Designing a nanobody against a Streptomyces anti-sigma factor antagonist

The surface this nanobody covers on its target, an anti-sigma factor antagonist from Streptomyces, is mostly helical. Small polar serines and threonines lie beside hydrophobic leucines, isoleucines and a methionine, with an arginine supplying positive charge. Every structure and binding outcome here is predicted by computer, and none is measured.

Target, possibly one domain of the protein: MIPLPHSPFTLTVEAGPGTVRLHLVGDLDYDTSDELAQHADQCLDTHPDLQDLRLDCTGLRFCDSTGISTLLMIHRKATARNVRLHLDSSPPFLERVLNTTGIRQLFSPAHTSQERDEQASPRDDTL

Starting nanobody: QVQLVESGGGLVQAGGSLRLSCAASGLNLSFFAMAWFRRAPGKEREFVAAITPRGGDTYYADSVKGRFTISRDHAKNTVSLQMNSLRPEDTAVYYCAALFDFDGADYYDEGEYQYWGQGTRVTVSA

Computed backbone of the complex, before any changes:
Amino acid sequence: MIPLPHSPFTLTVEAGPGTVRLHLVGDLDYDTSDELAQHADQCLDTHPDLQDLRLDCTGLRFCDSTGISTLLMIHRKATARNVRLHLDSSPPFLERVLNTTGIRQLFSPAHTSQERDEQASPRDDTL
Amino acid sequence: QVQLVESGGGLVQAGGSLRLSCAASGLNLSFFAMAWFRRAPGKEREFVAAITPRGGDTYYADSVKGRFTISRDHAKNTVSLQMNSLRPEDTAVYYCAALFDFDGADYYDEGEYQYWGQGTRVTVSA
Repeated sequence: MIPLPHSPFTLTVEAGPGTVRLHLVGDLDYDTSDELAQHADQCLDTHPDLQDLRLDCTGLRFCDSTGISTLLMIHRKATARNVRLHLDSSPPFLERVLNTTGIRQLFSPAHTSQERDEQASPRDDTL
Repeated sequence: QVQLVESGGGLVQAGGSLRLSCAASGLNLSFFAMAWFRRAPGKEREFVAAITPRGGDTYYADSVKGRFTISRDHAKNTVSLQMNSLRPEDTAVYYCAALFDFDGADYYDEGEYQYWGQGTRVTVSA
């Protein structure tokens, strides 16, 4: 049995009125994305009055395609509940990926644009 | 904003053909697996076909294999479903869906897809 090093990903939760903040530290990849997804689901399920879910990316060092796909699924689930998803303090490498893939505008509001809910649709009658 | 818009649905006689199209805006399809799902009256939505973003690998439900062909056009940012030898049991609303692709994605699982169109109705008469 060989001792393993600690996990490269740490997530902490900070809840406030109408807002939950998740602090991400380390690598968001195939091995760690489930932890983020599970915490986001829990926040959406246990806070019916939630308006904003904020992912603080200050400590995020790496994010691969699994991580990006997970962020998009969190966005879909948040939108279904009328919760705005924000990527706060995203590092330059993440901003480049989001812009290159054409998905940057899905995260955090354009501060000047509006208060309209983006409708991924209320869960349509077929899904 | 991301939009997926289906077109090409309609009424067709059994044995006939239709070509569905899905136009994407706000997405760079080079990063997304694209799929068609369908919902028949009184049934749950089911997988029809998927195509991967780069290699163009294709996946089909057994019920449509050999009759339906999924393809994509990167220049038009569209995905299409050619449906041949249509049967009354192919009657359904057909939905286009997009999944940001990753190793280990389950293309058959509708829960994996982040973006969905509103659907286009296909009716196959006997």

Numbering runs sequentially along each chain and follows no antibody scheme. At the start, the binder's CDR3 loop makes most of the contact, through Phe100, Phe102, Tyr113, Gln114 and Tyr115, joined by Phe31 and Phe32 of CDR1. Each candidate is made from, and compared with, the best design so far, called the parent sequence.

Q: What does Glu112→Val do in the binder's CDR3?

A: The modelled interface improves, and this becomes the parent sequence. A charged side chain gives way to a small hydrophobic one, but both only graze target Met73, so the contacts do not explain the gain.

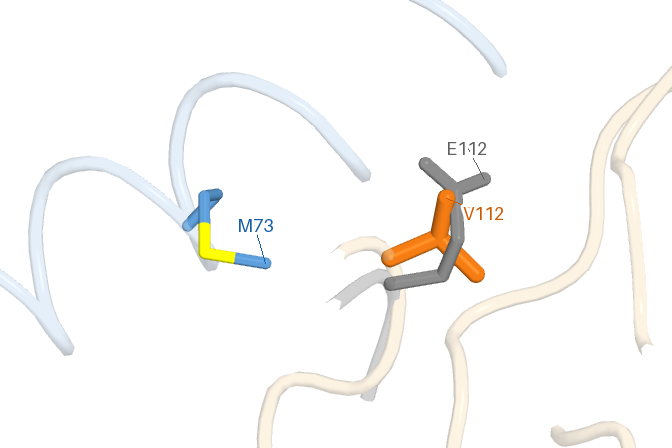
Glu112→Val beside target Met73, with the old side chain gray, the new one orange and the target blue. Dashes in these pictures mark polar contacts in a single prediction; a bond that most other predictions lack is treated as absent in the text.

Q: How does Gly111→His + Gln114→Tyr, also in CDR3, fare?

A: Computed binding goes down sharply. Gln114 hydrogen-bonds to both the backbone and side chain of target Ser69 while resting against Leu72 and Met73. Tyrosine gives up Ser69 and bonds to target His75, and His111 gains a backbone hydrogen bond to target Arg76. The binder shifts, and its Phe100 also loses a bond to Ser69. Releasing that serine may be the cost, though the two replacements are not separated here.

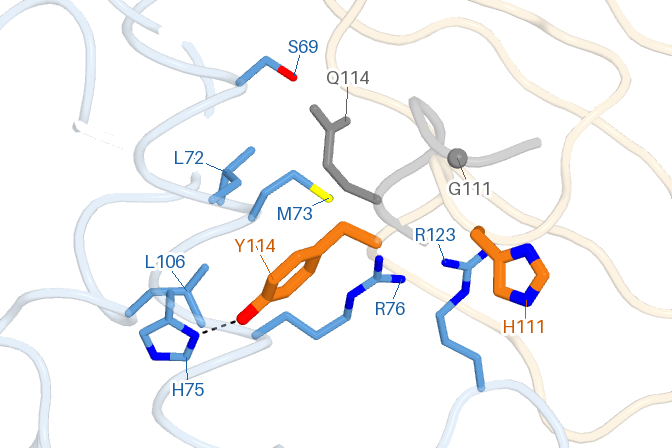
Gly111→His + Gln114→Tyr among target Ser69, Leu72, Met73, His75 and Arg76.

Q: What follows from Phe32→Tyr in CDR1?

A: The candidate underperforms badly in silico. Phe32 lies against target Leu72, whereas the tyrosine version cannot be placed reliably on the target. The added hydroxyl may be poorly tolerated in these hydrophobic surroundings.

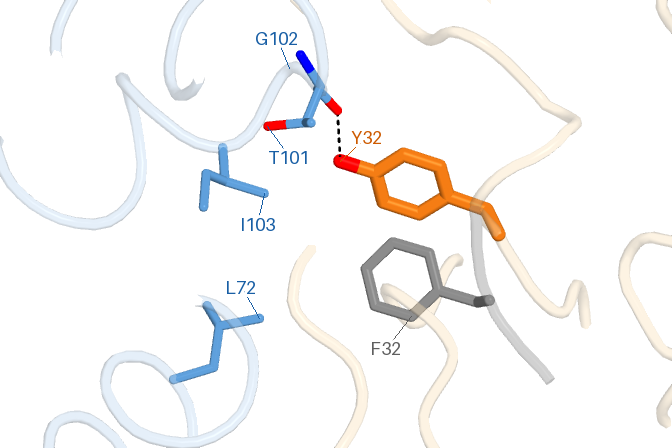
Phe32→Tyr near target Leu72, Thr101, Gly102 and Ile103.

Q: And Val112→Glu + Gln114→Asn in CDR3?

A: The modelled interface deteriorates greatly, leaving no dependable binding arrangement. Position 112, which only brushes target Met73, returns to its starting residue. Asparagine keeps glutamine's amide but is one carbon shorter, so it may fail to reach target Ser69.

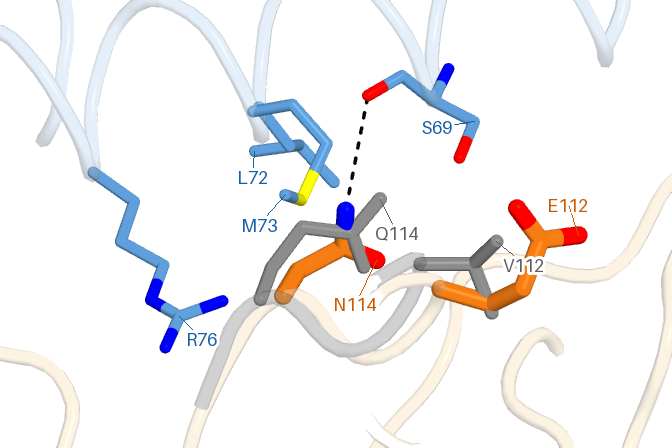
Val112→Glu + Gln114→Asn with target Ser69, Leu72, Met73 and Arg76.

Q: What happens with Phe31→Ser + Phe102→Leu, spanning CDR1 and CDR3?

A: Computed binding falls steeply, and the binder's placement becomes uncertain. In the parent sequence, Phe31 covers target Thr101, while Phe102 lies across target Ser65, Thr66 and Ser69. Removing both rings plausibly takes away too much packing, but neither replacement can be blamed alone.

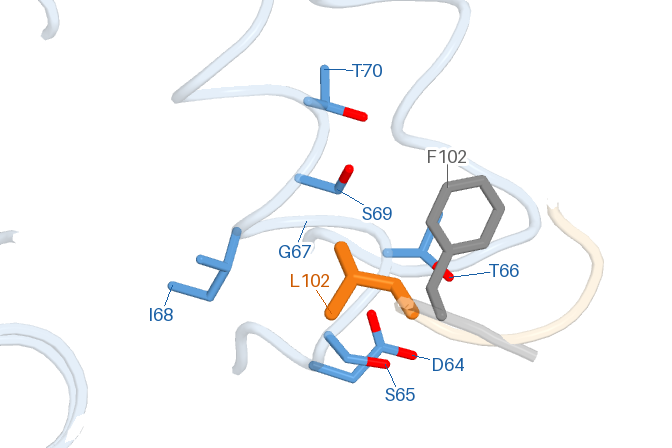
Phe102→Leu, laid onto the parent's pose, with target Ser65, Thr66 and Ser69.

Q: How about Phe102→Ser + Tyr115→Asn, both in CDR3?

A: Computed binding is about unchanged, and the parent sequence stays. Ser102 only skims the patch that phenylalanine covers, and Asn115 trades tyrosine's packing on target Leu72 for a faint touch on Leu106. The binder shifts: its Phe32 leaves Leu72, but its Leu27 meets target Ile103 and its Asn28 bonds backbone to backbone with target Thr101. These gains may offset the losses.

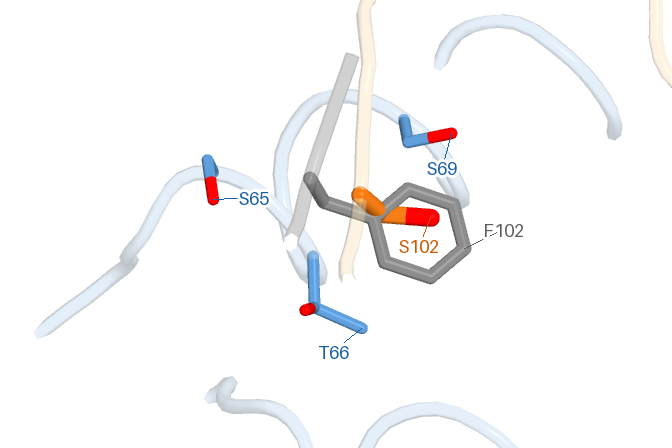
Phe102→Ser facing target Ser65, Thr66 and Ser69.

Q: What is the effect of Phe100→Tyr in CDR3?

A: It underperforms in silico. Either ring contacts target Ser65, Ile68, Ser69, Leu72 and Thr101, with the same backbone hydrogen bond to Ser69, and the binder even gains contacts elsewhere. The contacts leave the decline unexplained, although burying a hydroxyl could carry a cost.

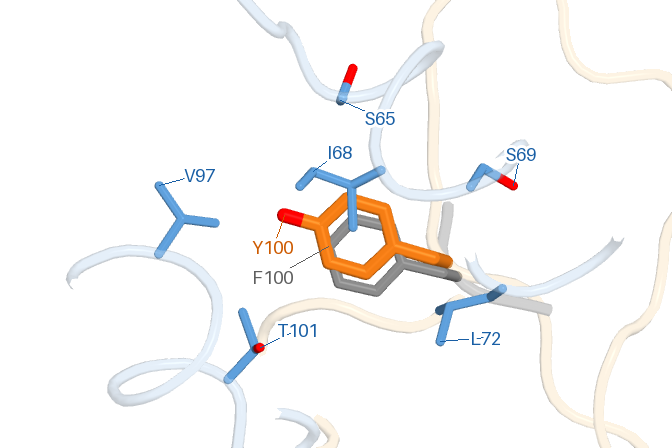
Phe100→Tyr among target Ser65, Ile68, Ser69, Leu72, Val97 and Thr101.

Q: Where does Val112→Glu + Tyr115→Val in CDR3 lead?

A: Computed binding goes up, and this candidate becomes the parent sequence. Position 112 still just grazes target Met73. Tyr115 leans on target Leu72, whereas valine makes no lasting contact. The binder resettles, bringing Leu27 onto target Ile103 and forming backbone hydrogen bonds from Asn28 to target Thr101 and from Gln1 to target Gln105. Removing the bulky ring may make room for this fit.

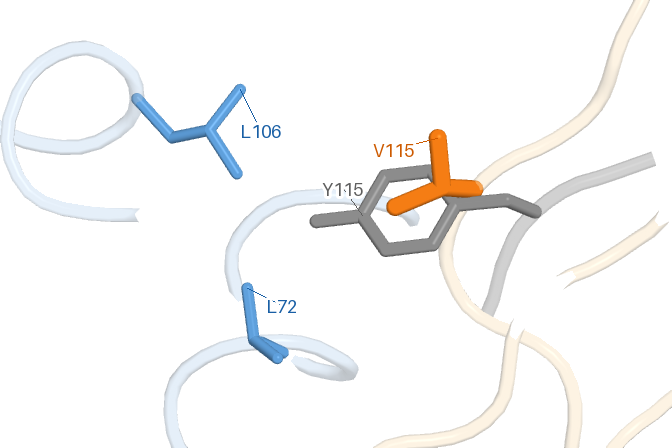
Tyr115→Val near target Leu72 and Leu106.

Q: What comes of Gln114→Tyr + Val115→Tyr at the end of CDR3?

A: The modelled interface deteriorates severely. Tyr114 abandons target Ser69 for His75, Arg76 and Leu106, and Tyr115 also settles on Leu106. Meanwhile, the binder's Gln1, Val2 and Leu27 lose their holds on target Gln105, Leu106 and Ile103, respectively. The new rings appear to displace more useful contacts.

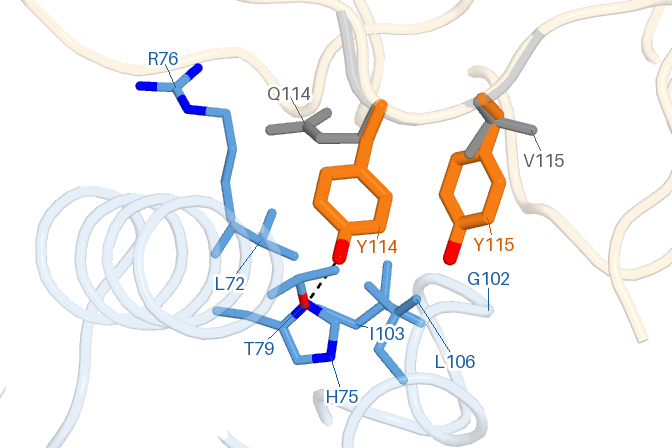
Gln114→Tyr + Val115→Tyr, with the parent laid onto the new pose, near target Leu72, His75, Arg76 and Leu106.

Q: What does Gln114→Trp do?

A: It underperforms by a wide margin in silico. Tryptophan retains packing on target Leu72 and Met73, adds Leu106 and bonds to the Leu72 backbone, but glutamine's bonds to Ser69 disappear. The binder moves, losing contacts at Gln1, Val2 and Leu27. Extra hydrophobic bulk seems a poor substitute for a well-placed amide.

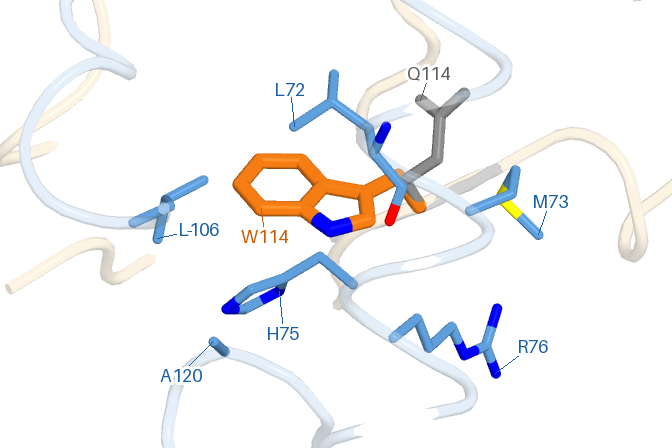
Gln114→Trp, with the parent laid onto the new pose, near target Leu72, Met73 and Leu106.

Q: How does Asn28→Tyr in CDR1 compare?

A: Computed binding goes down. The backbone bond to target Thr101 survives, and tyrosine extends the packing from Thr101 to Thr100 and Gly102. Nothing in those contacts accounts for the drop, a reminder that touching more of the target need not help.

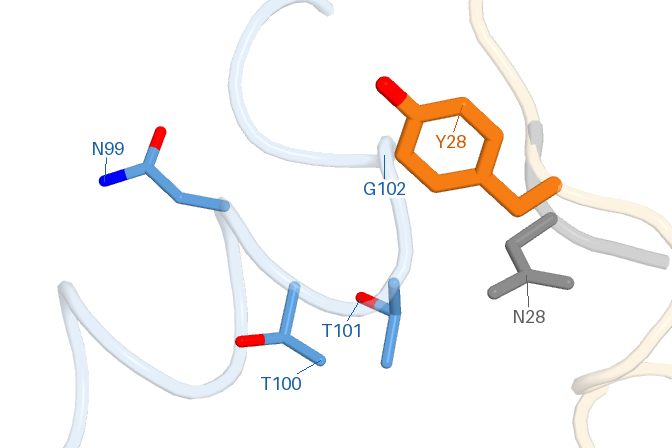
Asn28→Tyr beside target Asn99, Thr100, Thr101 and Gly102.

Q: What about Gln114→Tyr by itself?

A: The modelled interface deteriorates markedly. Tyrosine again exchanges the bonds to target Ser69 for one to His75, while binder Leu27 leaves target Ile103 and binder Phe32 leaves target Leu72. Even separating the like charges of binder Arg45 and target Arg76 does not compensate. This replacement is thus damaging alone, supporting the inference that the Ser69 bonds matter.

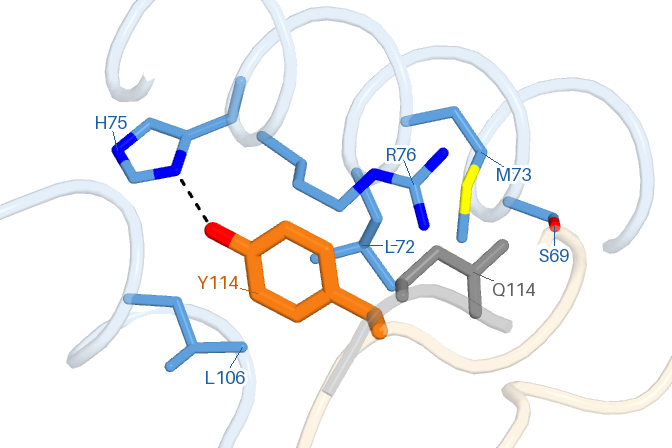
Gln114→Tyr among target Ser69, Leu72, Met73, His75, Arg76 and Leu106.

Q: How does Phe100→Val + Asp103→Met in CDR3 turn out?

A: Computed binding drops a long way, and no trustworthy pose emerges. Asp103 has no stable target contact, whereas Phe100 reaches from target Ile68 and Leu72 to Thr101. Valine is probably too small for that space, though an effect of the methionine cannot be excluded.

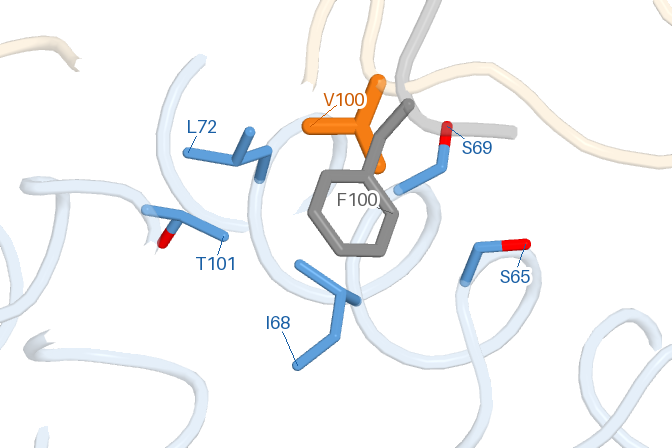
Phe100→Val with target Ser65, Ile68, Ser69, Leu72 and Thr101.

Q: And Phe100→Leu alone?

A: This candidate heavily underperforms in silico. Leucine keeps the backbone bond to target Ser69 and the packing on Ile68, Ser69 and Thr101, but loses Ser65 and Leu72. Hydrophobicity alone appears insufficient without the breadth of the ring.

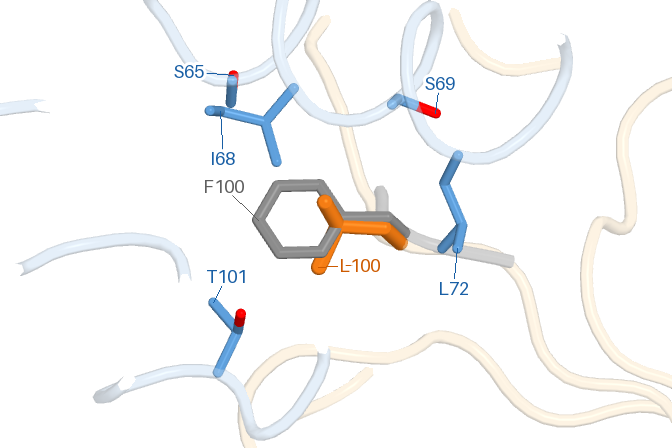
Phe100→Leu amid target Ser65, Ile68, Ser69, Leu72 and Thr101.

Q: What results from Gly111→Ser in CDR3?

A: The modelled interface holds roughly level, and the parent sequence is kept. Both residues merely brush target Met73 and Arg76, suggesting that a small side chain here neither obstructs nor contributes much.

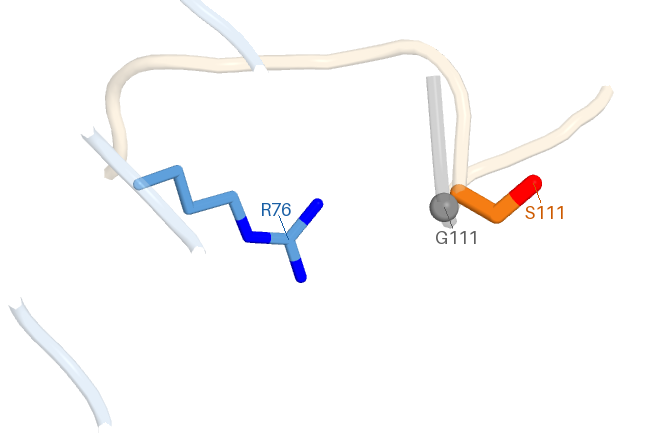
Gly111→Ser beside target Arg76.

Q: How does Phe100→Trp + Tyr113→His in CDR3 perform?

A: It underperforms in silico. Tryptophan keeps phenylalanine's contacts and also reaches target Val97, while His113 preserves the backbone bond to target Arg76. Binder Val2 picks up target Gln105, but Gln1 loses its bond there and Phe31 leaves target Thr100. The larger ring may disturb the neighbouring fit, though either replacement could be responsible.

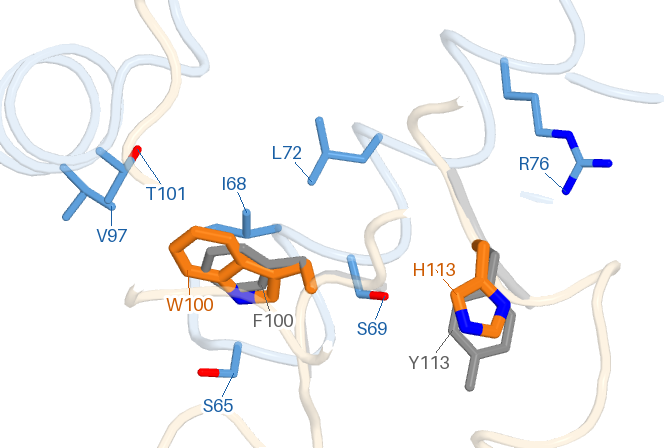
Phe100→Trp + Tyr113→His with target Ile68, Ser69, Leu72, Arg76, Val97 and Thr101.

Q: What does Tyr113→Glu do in CDR3?

A: Computed binding goes down drastically. Tyr113 bonds to target Arg76 through its backbone, and although glutamate might be expected to pair with arginine, no reliable complex is predicted. That contact does not explain the loss; perhaps the ring supports the shape of CDR3.

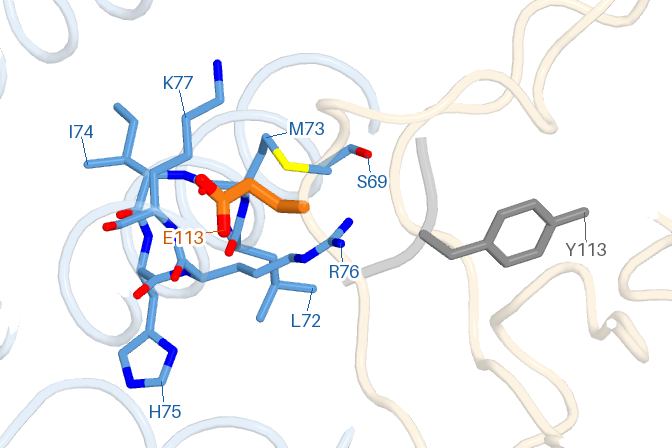
Tyr113→Glu, laid onto the parent's pose, near target Met73, Arg76 and Lys77.

The best design overall is the candidate produced by Val112→Glu + Tyr115→Val: QVQLVESGGGLVQAGGSLRLSCAASGLNLSFFAMAWFRRAPGKEREFVAAITPRGGDTYYADSVKGRFTISRDHAKNTVSLQMNSLRPEDTAVYYCAALFDFDGADYYDEGEYQVWGQGTRVTVSA

Because position 112 has reverted, it differs from the start only by Tyr115→Val. That single replacement makes it far outperform the starting nanobody in silico, with an interface predicted at moderate confidence.

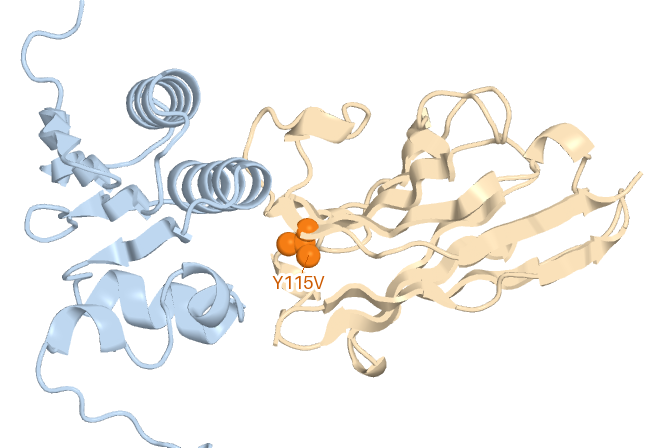
The whole final complex, with the target pale blue, the binder pale orange and the Tyr115→Val side chain as orange spheres.

For this target, the predictions favor a binder anchored around target Ser69 and Leu72 by two CDR3 residues. Position 100 suits phenylalanine, broad and without a hydroxyl, and position 114 suits glutamine, whose amide reaches Ser69. They also favor keeping binder Phe32 against target Leu72 and Ile103, Asn28 beside target Thr101, and tyrosine at 113. At 115 they prefer valine to tyrosine, apparently because the smaller residue lets CDR1 and the amino terminus engage target Thr101, Ile103 and Gln105.

The predictions argue against large aromatics at binder position 114, aliphatic residues or tyrosine at 100, tyrosine at 28 or 32, glutamate at 113, and removing the rings at 31 and 102 together. On this surface, they favor side chains that preserve the fit of the whole binder over those that simply add local contact.